Client: Which surface of the target does this nanobody cover?

Consultant: It covers a group of strands and neighbouring loops on uracil phosphoribosyltransferase from Aeropyrum pernix, with its long CDR3 running along one strand and CDR1 resting against the loops. Every structure and every effect on binding discussed here is a computed prediction, with no laboratory measurement behind it.

Client: The target sequence is: MVAAVRVIGGETPLARYVLKVLRDRTTGFPEFRRYVRIAGSILAVYIAGELGWVEEEVETPLGAKAKELAPAGPVYLVGILGASLPMVEGFASMMPEARIALVAARRVEEPGRLKIEVYYSRLPRMFDGPAVVLDPMLATGKTVAEAVRLARDRGASKVVIGSIIASRQGVEYISSLYGDTPIYTLALDPELDENYFIVPGLGDAGDRALGVEP

The starting nanobody is: EVQLVESGGGLVQPGGSLRLSCAASGFFFSEHRMSWVRQAPGKGLEWIGRITSGGSTDYNPSLKSLVTISRDNSKNTLYLQMNSLRAEDTATYYCARTYEWEKEEEGKTTEWEEYDYWGQGTTVTVSS

Computed backbone of the complex, before any changes:
């Protein structure tokens, strides 16, 4: 177990219930998308502890004062385009002032290796607050690592990763590059297959979340 | 609720000086970038400058010699000092909370600023 990984399935039965729905092959498109969104909201609850907060005093309708918390500054969600869209929306619903940045990547065939090409990005010029990188499936970790690199190169001093399912290989890869980057995931699965799908996983998150057959 | 309230506008003679203030509430001011923008009567918006959370500034080159942006994080207040004012500096002056963005697509880079909250503005009139 990598020290920077937090597996939410071990902390709340709600995460296990969400996983049951998402892993089930019979779960259809609208329900799958709905539960990807719910997973994003659960991640927001747990990842909030990594973000910066300050006390703020508010006045209630009764005229009484109460001390509560507000974000210390900007918070950025970095969505990896495709299956992350409902997940980002679910996270953002819990933190409505968070700014949404986007990265699109594709697999590029090269002899003897898997290569990821980022062909579109929409990012702040400077991350003047923490960045949360969201990808439903942390498989090989290569796309997520590229998003982390982009955020760090633009000044992000704190980066956190959120996924629905991470593979052991993907976690090890991220840890080898960015050992101080926490990973929050609903589940940690033991393997990738020959096509780099997480096993047991949930299949193709993009196809299932967006309702599009290849 | 985020609120930005500008003050300090008024009538000033050519060559004069004026300091505008922007009182911020409803957010953690010290961690946000802020900008001043102005709009002359019948004209579009003109960017004056920006200040980072740490106090670094960047200015419209055509205005750089005339303006200074500063902030007092302990008072949640943004300032715009203007000197050697001219009739063409007559405008409504706004403060705005600022994010800076960059899009890259097919090797093409586009940059822009986002102002998610604005004040209602304060009017400066420069006339004799």
């Amino acid at each position: 177990m990598v020290a920077a990984v937090r597996v939410i399935g071990g902390e709340t039965p709600l995460a296990r219930y969400v996983l049951k729905v998402l892993r089930d092959r019979t779960t259809g498109f609208p329900e799958f998308r709905r539960y990807v969104r719910i997973a994003g909201s659960i991640l927001a609850v747990y990842i909030a502890g990594e973000l910066g907060w300050v006390e703020e005093e508010v006045e209630t309708p009764l005229g009484a004062k109460a001390k509560e918390l507000a974000p210390a500054g900007p918070v950025y969600l970095v969505g990896i385009l495709g299956a992350s869209l409902p997940m980002v929306e679910g996270f953002a619903s819990m933190m409505p002032e968070a700014r949404i940045a986007l990265v699109a990547a594709r697999r590029v065939e090269e002899p003897g290796r898997l290569k990821i090409e980022v062909y579109y990005s929409r990012l702040p010029r400077m991350f003047d607050g923490p960045a949360v990188v969201l990808d439903p499936m942390l498989a090989t970790g290569k796309t997520v690592a590229e998003a982390v690199r982009l955020a760090r190169d633009r000044g992000a001093s704190k980066v956190v990763i959120g996924s629905i399912i991470a593979s052991r290989q993907g976690v090890e890869y991220i840890s080898s590059l960015y050992g101080d980057t926490p990973i929050y995931t609903l589940a940690l699965d033991p393997e990738l297959d020959e096509n780099y799908f997480i096993v047991p996983g949930l299949g193709d998150a993009g196809d299932r979340a967006l309702g599009v057959e290849p | 609720e985020v609120q930005l309230v500008e003050s300090g506008g008024g009538l000033v003679q050519p060559g004069g000086s004026l300091r505008l203030s922007c009182a911020a509430s409803g957010f953690f001011f010290s961690e946000h970038r802020m900008s001043w923008v102005r709009q002359a009567p019948g004209k579009g918006l003109e960017w004056i400058g920006r200040i980072t959370s740490g106090g670094s500034t960047d200015y419209n080159p055509s205005l750089k010699s005339l303006v200074t942006i500063s902030r007092d994080n302990s008072k949640n207040t943004l300032y715009l000092q203007m000197n050697s004012l001219r009739a063409e500096d007559t405008a409504t002056y706004y403060c705005a909370r600022t994010y800076e963005w960059e899009k890259e697509e097919e090797g093409k880079t586009t940059e822009w600023e986002e102002y998610d909250y604005w004040g209602q503005g304060t009017t400066v009139t420069v006339s004799s």

Both are numbered sequentially, with no antibody numbering scheme, and the starting nanobody is the current lead. After editing its His32 to Trp, in CDR1, how does binding compare?

Consultant: It is predicted to bind comparably, so the current lead stays. Trp rests on target Pro74, as His does. The pose shifts, taking binder Glu31 off target Gly73 and separating binder Arg50 from the similarly charged target Arg125. The larger ring seems to bring no net benefit.

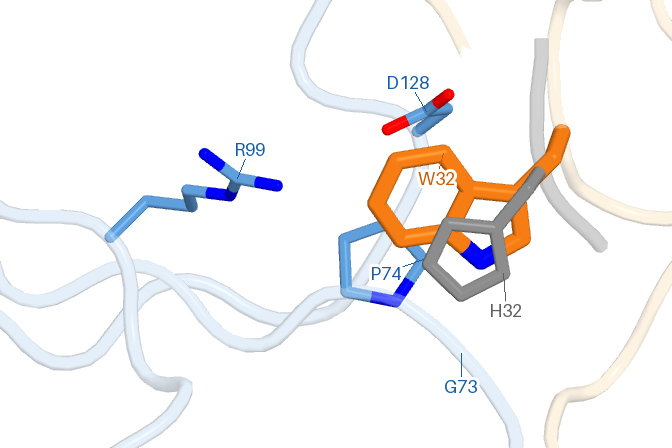
His32 to Trp, with the old side chain in gray, the new one in orange, and target Gly73, Pro74, Arg99 and Asp128 in blue. Dashes in these pictures mark polar contacts in a single prediction; the text goes by what most predictions agree on, which may be fewer bonds.

Client: Does changing Glu114 to Tyr, in CDR3, outperform the current lead?

Consultant: No, it is predicted to underperform and is set aside. Glu114 forms a salt bridge with target Arg99, which neutral Tyr cannot replace, and the variant has no reliable pose.

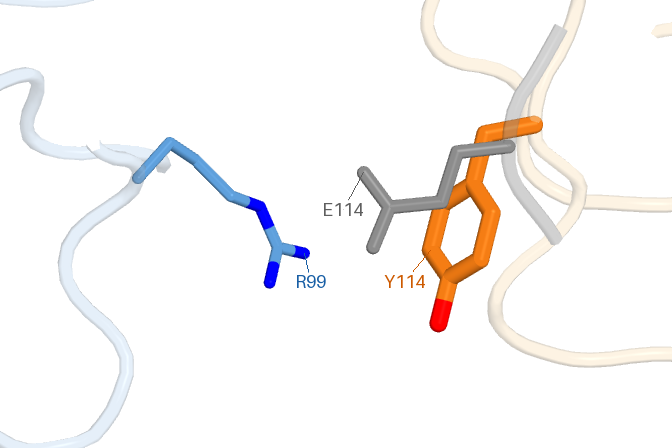
Glu114 to Tyr, shown with target Arg99.

Client: Does His32 to Tyr undermine what the current lead does well, or build on it?

Consultant: It builds on it, with better predicted binding, and becomes the current lead. His touches only target Pro74, whereas Tyr lies against both Gly73 and Pro74, although binder Glu31 loses its contact with target Ala72. Since Trp brings no gain, the fit of the ring to this loop probably matters more than its size.

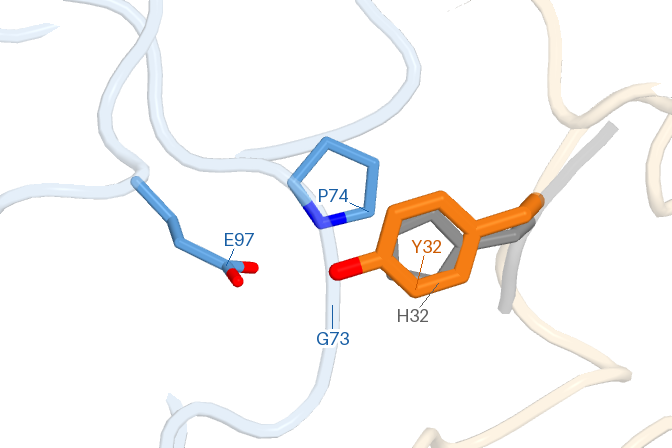
His32 to Tyr, shown with target Gly73, Pro74 and Glu97.

Client: What would you expect from Glu114 to Leu?

Consultant: Expect much weaker binding, so the edit is dropped. Leu cannot pair with target Arg99, and the binder's placement becomes uncertain. An aromatic and an aliphatic replacement both do worse, which suggests that the negative charge is what counts.

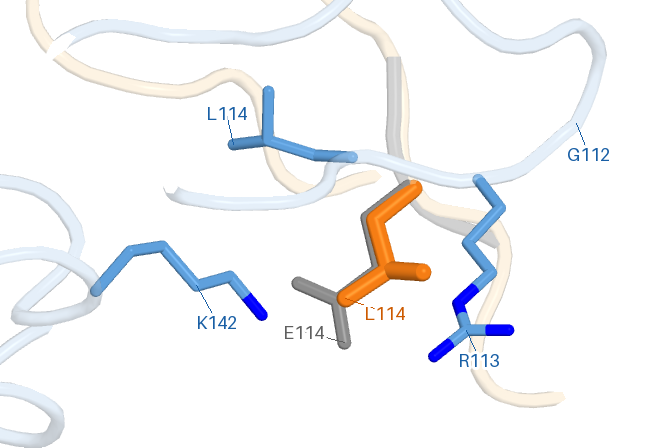
Glu114 to Leu, with the old binder overlaid on the new pose and target Gly112, Arg113, Leu114 and Lys142 drawn.

Client: How does the binder compare after Arg33 to Asn in CDR1, together with Glu100 to Asp and Glu104 to Thr in CDR3?

Consultant: It is predicted to bind worse than the current lead, which stays. Arg33 lies against target Met126 and forms a salt bridge with Asp128, while Asn only grazes Asp128. Binder Asp100 keeps the same kinds of contact with target Arg125, and Thr104 keeps the backbone hydrogen bond to target Ser121.

Elsewhere, binder Arg97 loses its salt bridge to target Glu97 and binder Tyr99 leaves target Tyr76, though binder Glu114 gains a bridge to target Arg122. The lost charge pairs are plausible causes, but this trial cannot single out one edit.

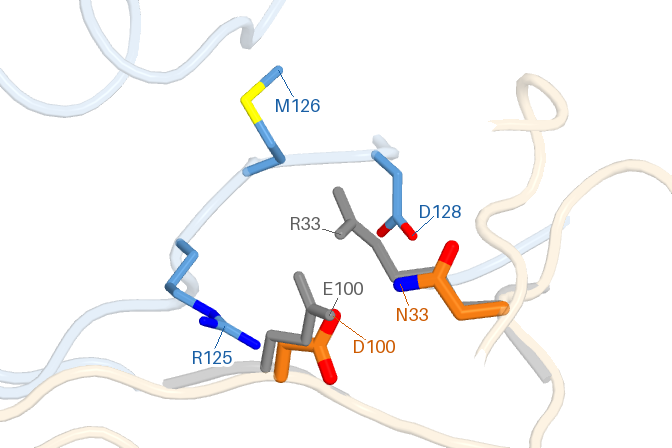
Glu100 to Asp and Arg33 to Asn, shown with target Arg125, Met126 and Asp128.

Client: Would it be fair to say that Glu100 to Phe outperforms the current lead?

Consultant: No, its predicted binding is far worse, and it is not kept. Glu100 holds target Arg125 through a backbone hydrogen bond, side-chain packing and a salt bridge. Phe exchanges the charge for a bulky ring, and no dependable pose emerges.

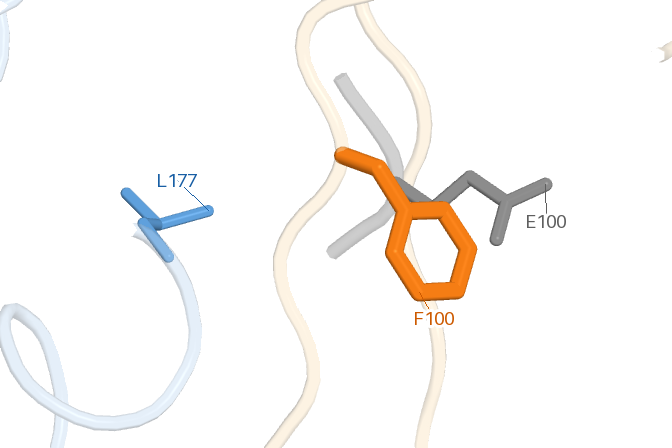
Glu100 to Phe, with the old binder overlaid on the new pose and target Leu177 drawn.

Client: Does Glu100 to Met undermine the current lead, or build on it?

Consultant: It undermines predicted binding severely and is discarded. Again the binder cannot be placed with confidence. Met is flexible and closer to Glu in shape, so losing the acid beside target Arg125 is a likelier explanation than bulk alone.

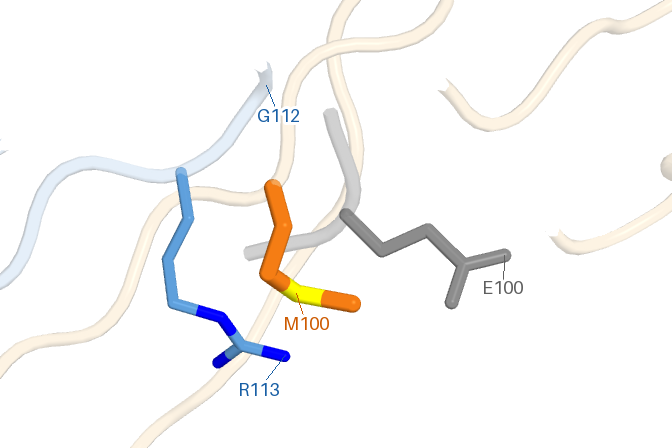
Glu100 to Met, with the old binder overlaid on the new pose and target Gly112 and Arg113 drawn.

Client: What should I expect from Arg33 to Asn combined with Lys103 to Val and Glu104 to Ser in CDR3?

Consultant: Expect far weaker binding, leaving the current lead in place. The original residues meet target Met126 and Asp128, Tyr120, and the Ser121 backbone, respectively. The new pose is too uncertain to say which contacts survive. Both trials containing Asn33 do worse, but neither isolates it.

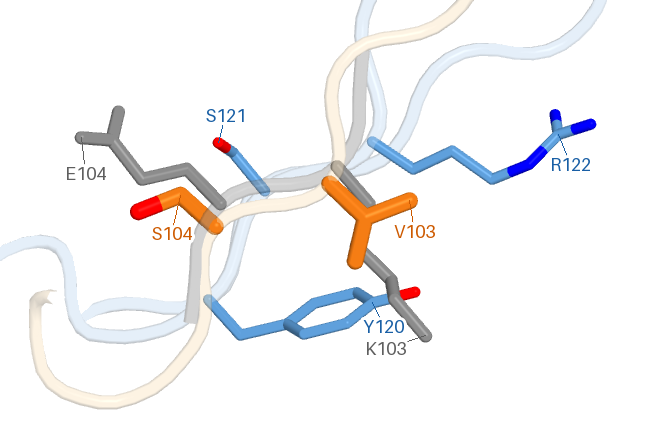
Lys103 to Val and Glu104 to Ser, shown with target Tyr120, Ser121 and Arg122.

Client: Following Glu31 to Ser in CDR1, plus Lys103 to Glu and Glu104 to Thr, how does the binder compare?

Consultant: It is predicted to bind better, and all three edits enter the current lead. Where Glu31 leans on target Gly73, Ser hydrogen bonds to the backbone of target Ala72. Glu103 preserves the packing against target Tyr120 and adds a hydrogen bond to it. Thr104 retains the backbone bond to target Ser121, and binder Trp101 gains contact with target Tyr76. The new hydrogen bonds may explain the gain, though the credit belongs to the set.

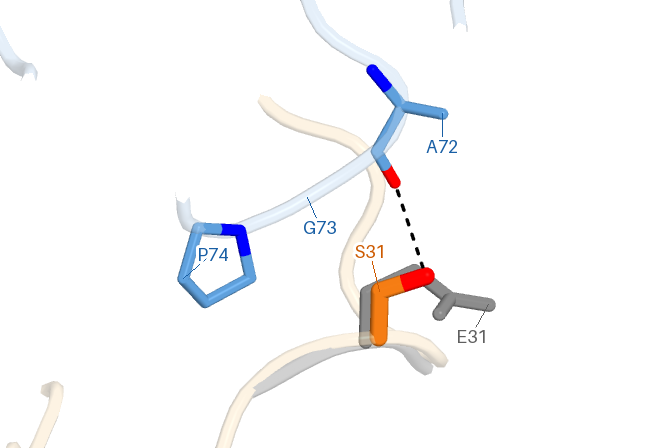
Glu31 to Ser, shown with target Ala72, Gly73 and Pro74.

Client: Does Asp116 to Lys, in CDR3, outperform the current lead?

Consultant: No, it is predicted to fall far behind and is rejected. Asp116 forms a salt bridge with target Arg99, whereas Lys finds no stable partner, plausibly because the two positive charges repel. The pose also moves: binder Ser31 loses its hydrogen bond, and binder Phe28 slides from target Val54 and Ala72 onto Ala70, Pro71 and Glu97.

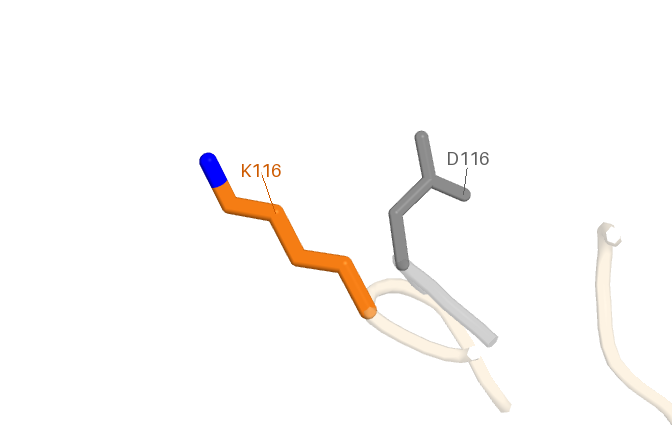
Asp116 to Lys, with the old binder overlaid on the new pose and no target residue near enough to draw.

Client: Do Thr104 to Val and Glu106 to Arg, both in CDR3, undermine the current lead or build on it?

Consultant: Neither: predicted binding keeps pace, and the current lead is unchanged. Val keeps the bond to target Ser121, which uses only backbone atoms. Binder Glu106 has a salt bridge with target Arg106 and a backbone hydrogen bond with target Tyr119, while its replacement merely brushes Tyr119. Binder Trp101 also loses target Tyr76 and Ile100, and binder Glu111 loses its bridge to target Arg125. The contacts do not explain why these losses are tolerated.

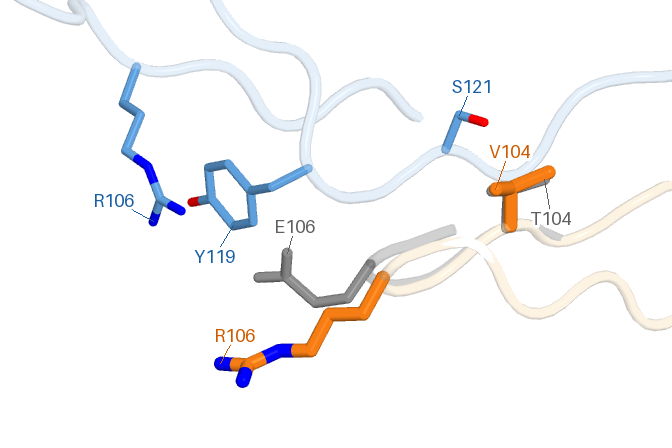
Thr104 to Val and Glu106 to Arg, shown with target Arg106, Tyr119 and Ser121.

Client: What would you expect from Phe28 to Thr in CDR1 with Glu105 to Tyr in CDR3?

Consultant: Expect stronger binding, probably, and both edits join the current lead. Thr28 gives up Phe's contact with target Val54 but stays against Ala72. Glu105 touches only target Tyr120, whereas Tyr reaches both Tyr119 and Tyr120. Broader aromatic packing could account for the gain, but the two edits are not assessed separately.

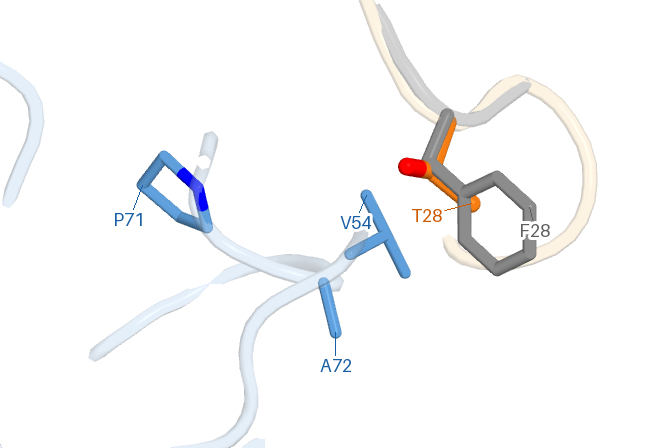
Phe28 to Thr, shown with target Val54, Pro71 and Ala72.

Client: After Tyr32 to Asp, how does binding compare with the current lead?

Consultant: It is predicted to be far worse, so Tyr stays. The ring covering target Gly73 and Pro74 is gone, and no trustworthy pose remains. A short, charged side chain probably suits this nonpolar patch poorly compared with His, Trp or Tyr.

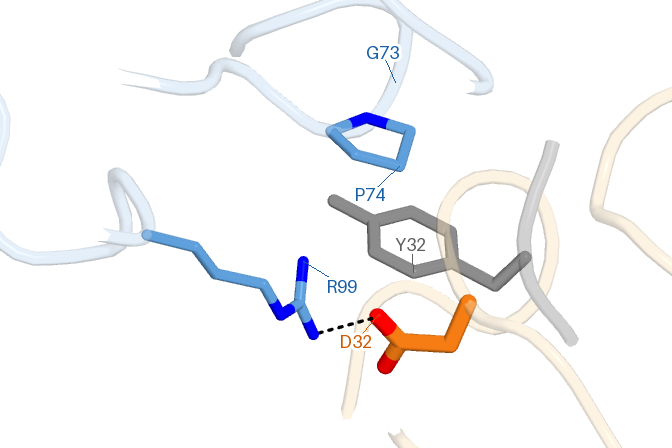
Tyr32 to Asp, shown with target Gly73, Pro74 and Arg99.

Client: Does Ser31 to Arg with Arg33 to Tyr outperform the current lead?

Consultant: No, the pair is predicted to underperform and is not adopted. Arg31 trades Ser's hydrogen bond to target Ala72 for contact with Gly73 and a hydrogen bond to the Asp128 backbone, while binder Thr28 picks up a bond to the Ala72 backbone. Tyr33 only skims target Met126 and Asp128, and the salt bridge is lost. That loss may outweigh the new contacts, though either edit could contribute.

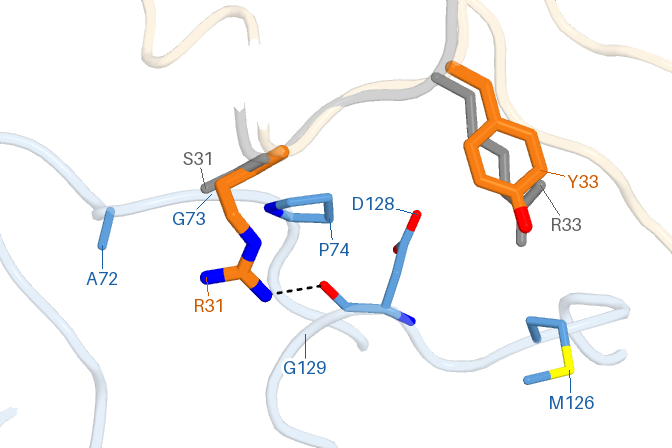
Ser31 to Arg and Arg33 to Tyr, shown with target Ala72, Gly73, Pro74, Met126, Asp128 and Gly129.

Client: Which design ranks best overall?

Consultant: The one carrying Phe28 to Thr, Glu31 to Ser, His32 to Tyr, Lys103 to Glu, Glu104 to Thr and Glu105 to Tyr. It is predicted to bind far better than the start, with a confidently modelled interface.

Its sequence is: EVQLVESGGGLVQPGGSLRLSCAASGFTFSSYRMSWVRQAPGKGLEWIGRITSGGSTDYNPSLKSLVTISRDNSKNTLYLQMNSLRAEDTATYYCARTYEWEETYEGKTTEWEEYDYWGQGTTVTVSS

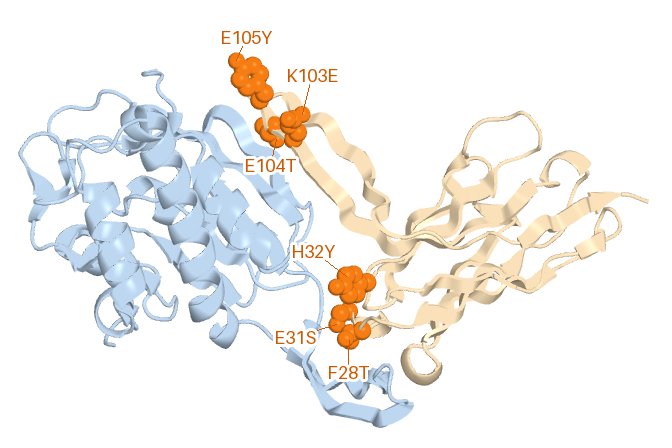
The whole final complex, with the target in pale blue, the binder in pale orange and the side chains that differ from the start as orange spheres.

Client: So what does this target want from a binder?

Consultant: The predictions favor acidic CDR3 side chains facing its arginines. The clearest cases are binder Glu114 and Asp116 at target Arg99, and binder Glu100 at target Arg125, although in the best design that last pair shows only packing and a backbone bond.

Binder residues 100, 102, 104 and 106 pair backbone to backbone with the target stretch from Tyr119 to Arg125, and Glu, Thr or Val at 104 all keep that pairing. Between them, binder Trp101 packs broadly, though no trial varies it, while Glu103 and Tyr105 engage the target's tyrosines.

In CDR1, the predictions favor Tyr32 over target Gly73 and Pro74. With support only from combined edits, they also favor small polar residues at 28 and 31 beside target Ala72, and Arg33 facing target Asp128. They argue against hydrophobic or aromatic replacements at binder positions 100 and 114, a positive charge at 116, and a short acid at 32.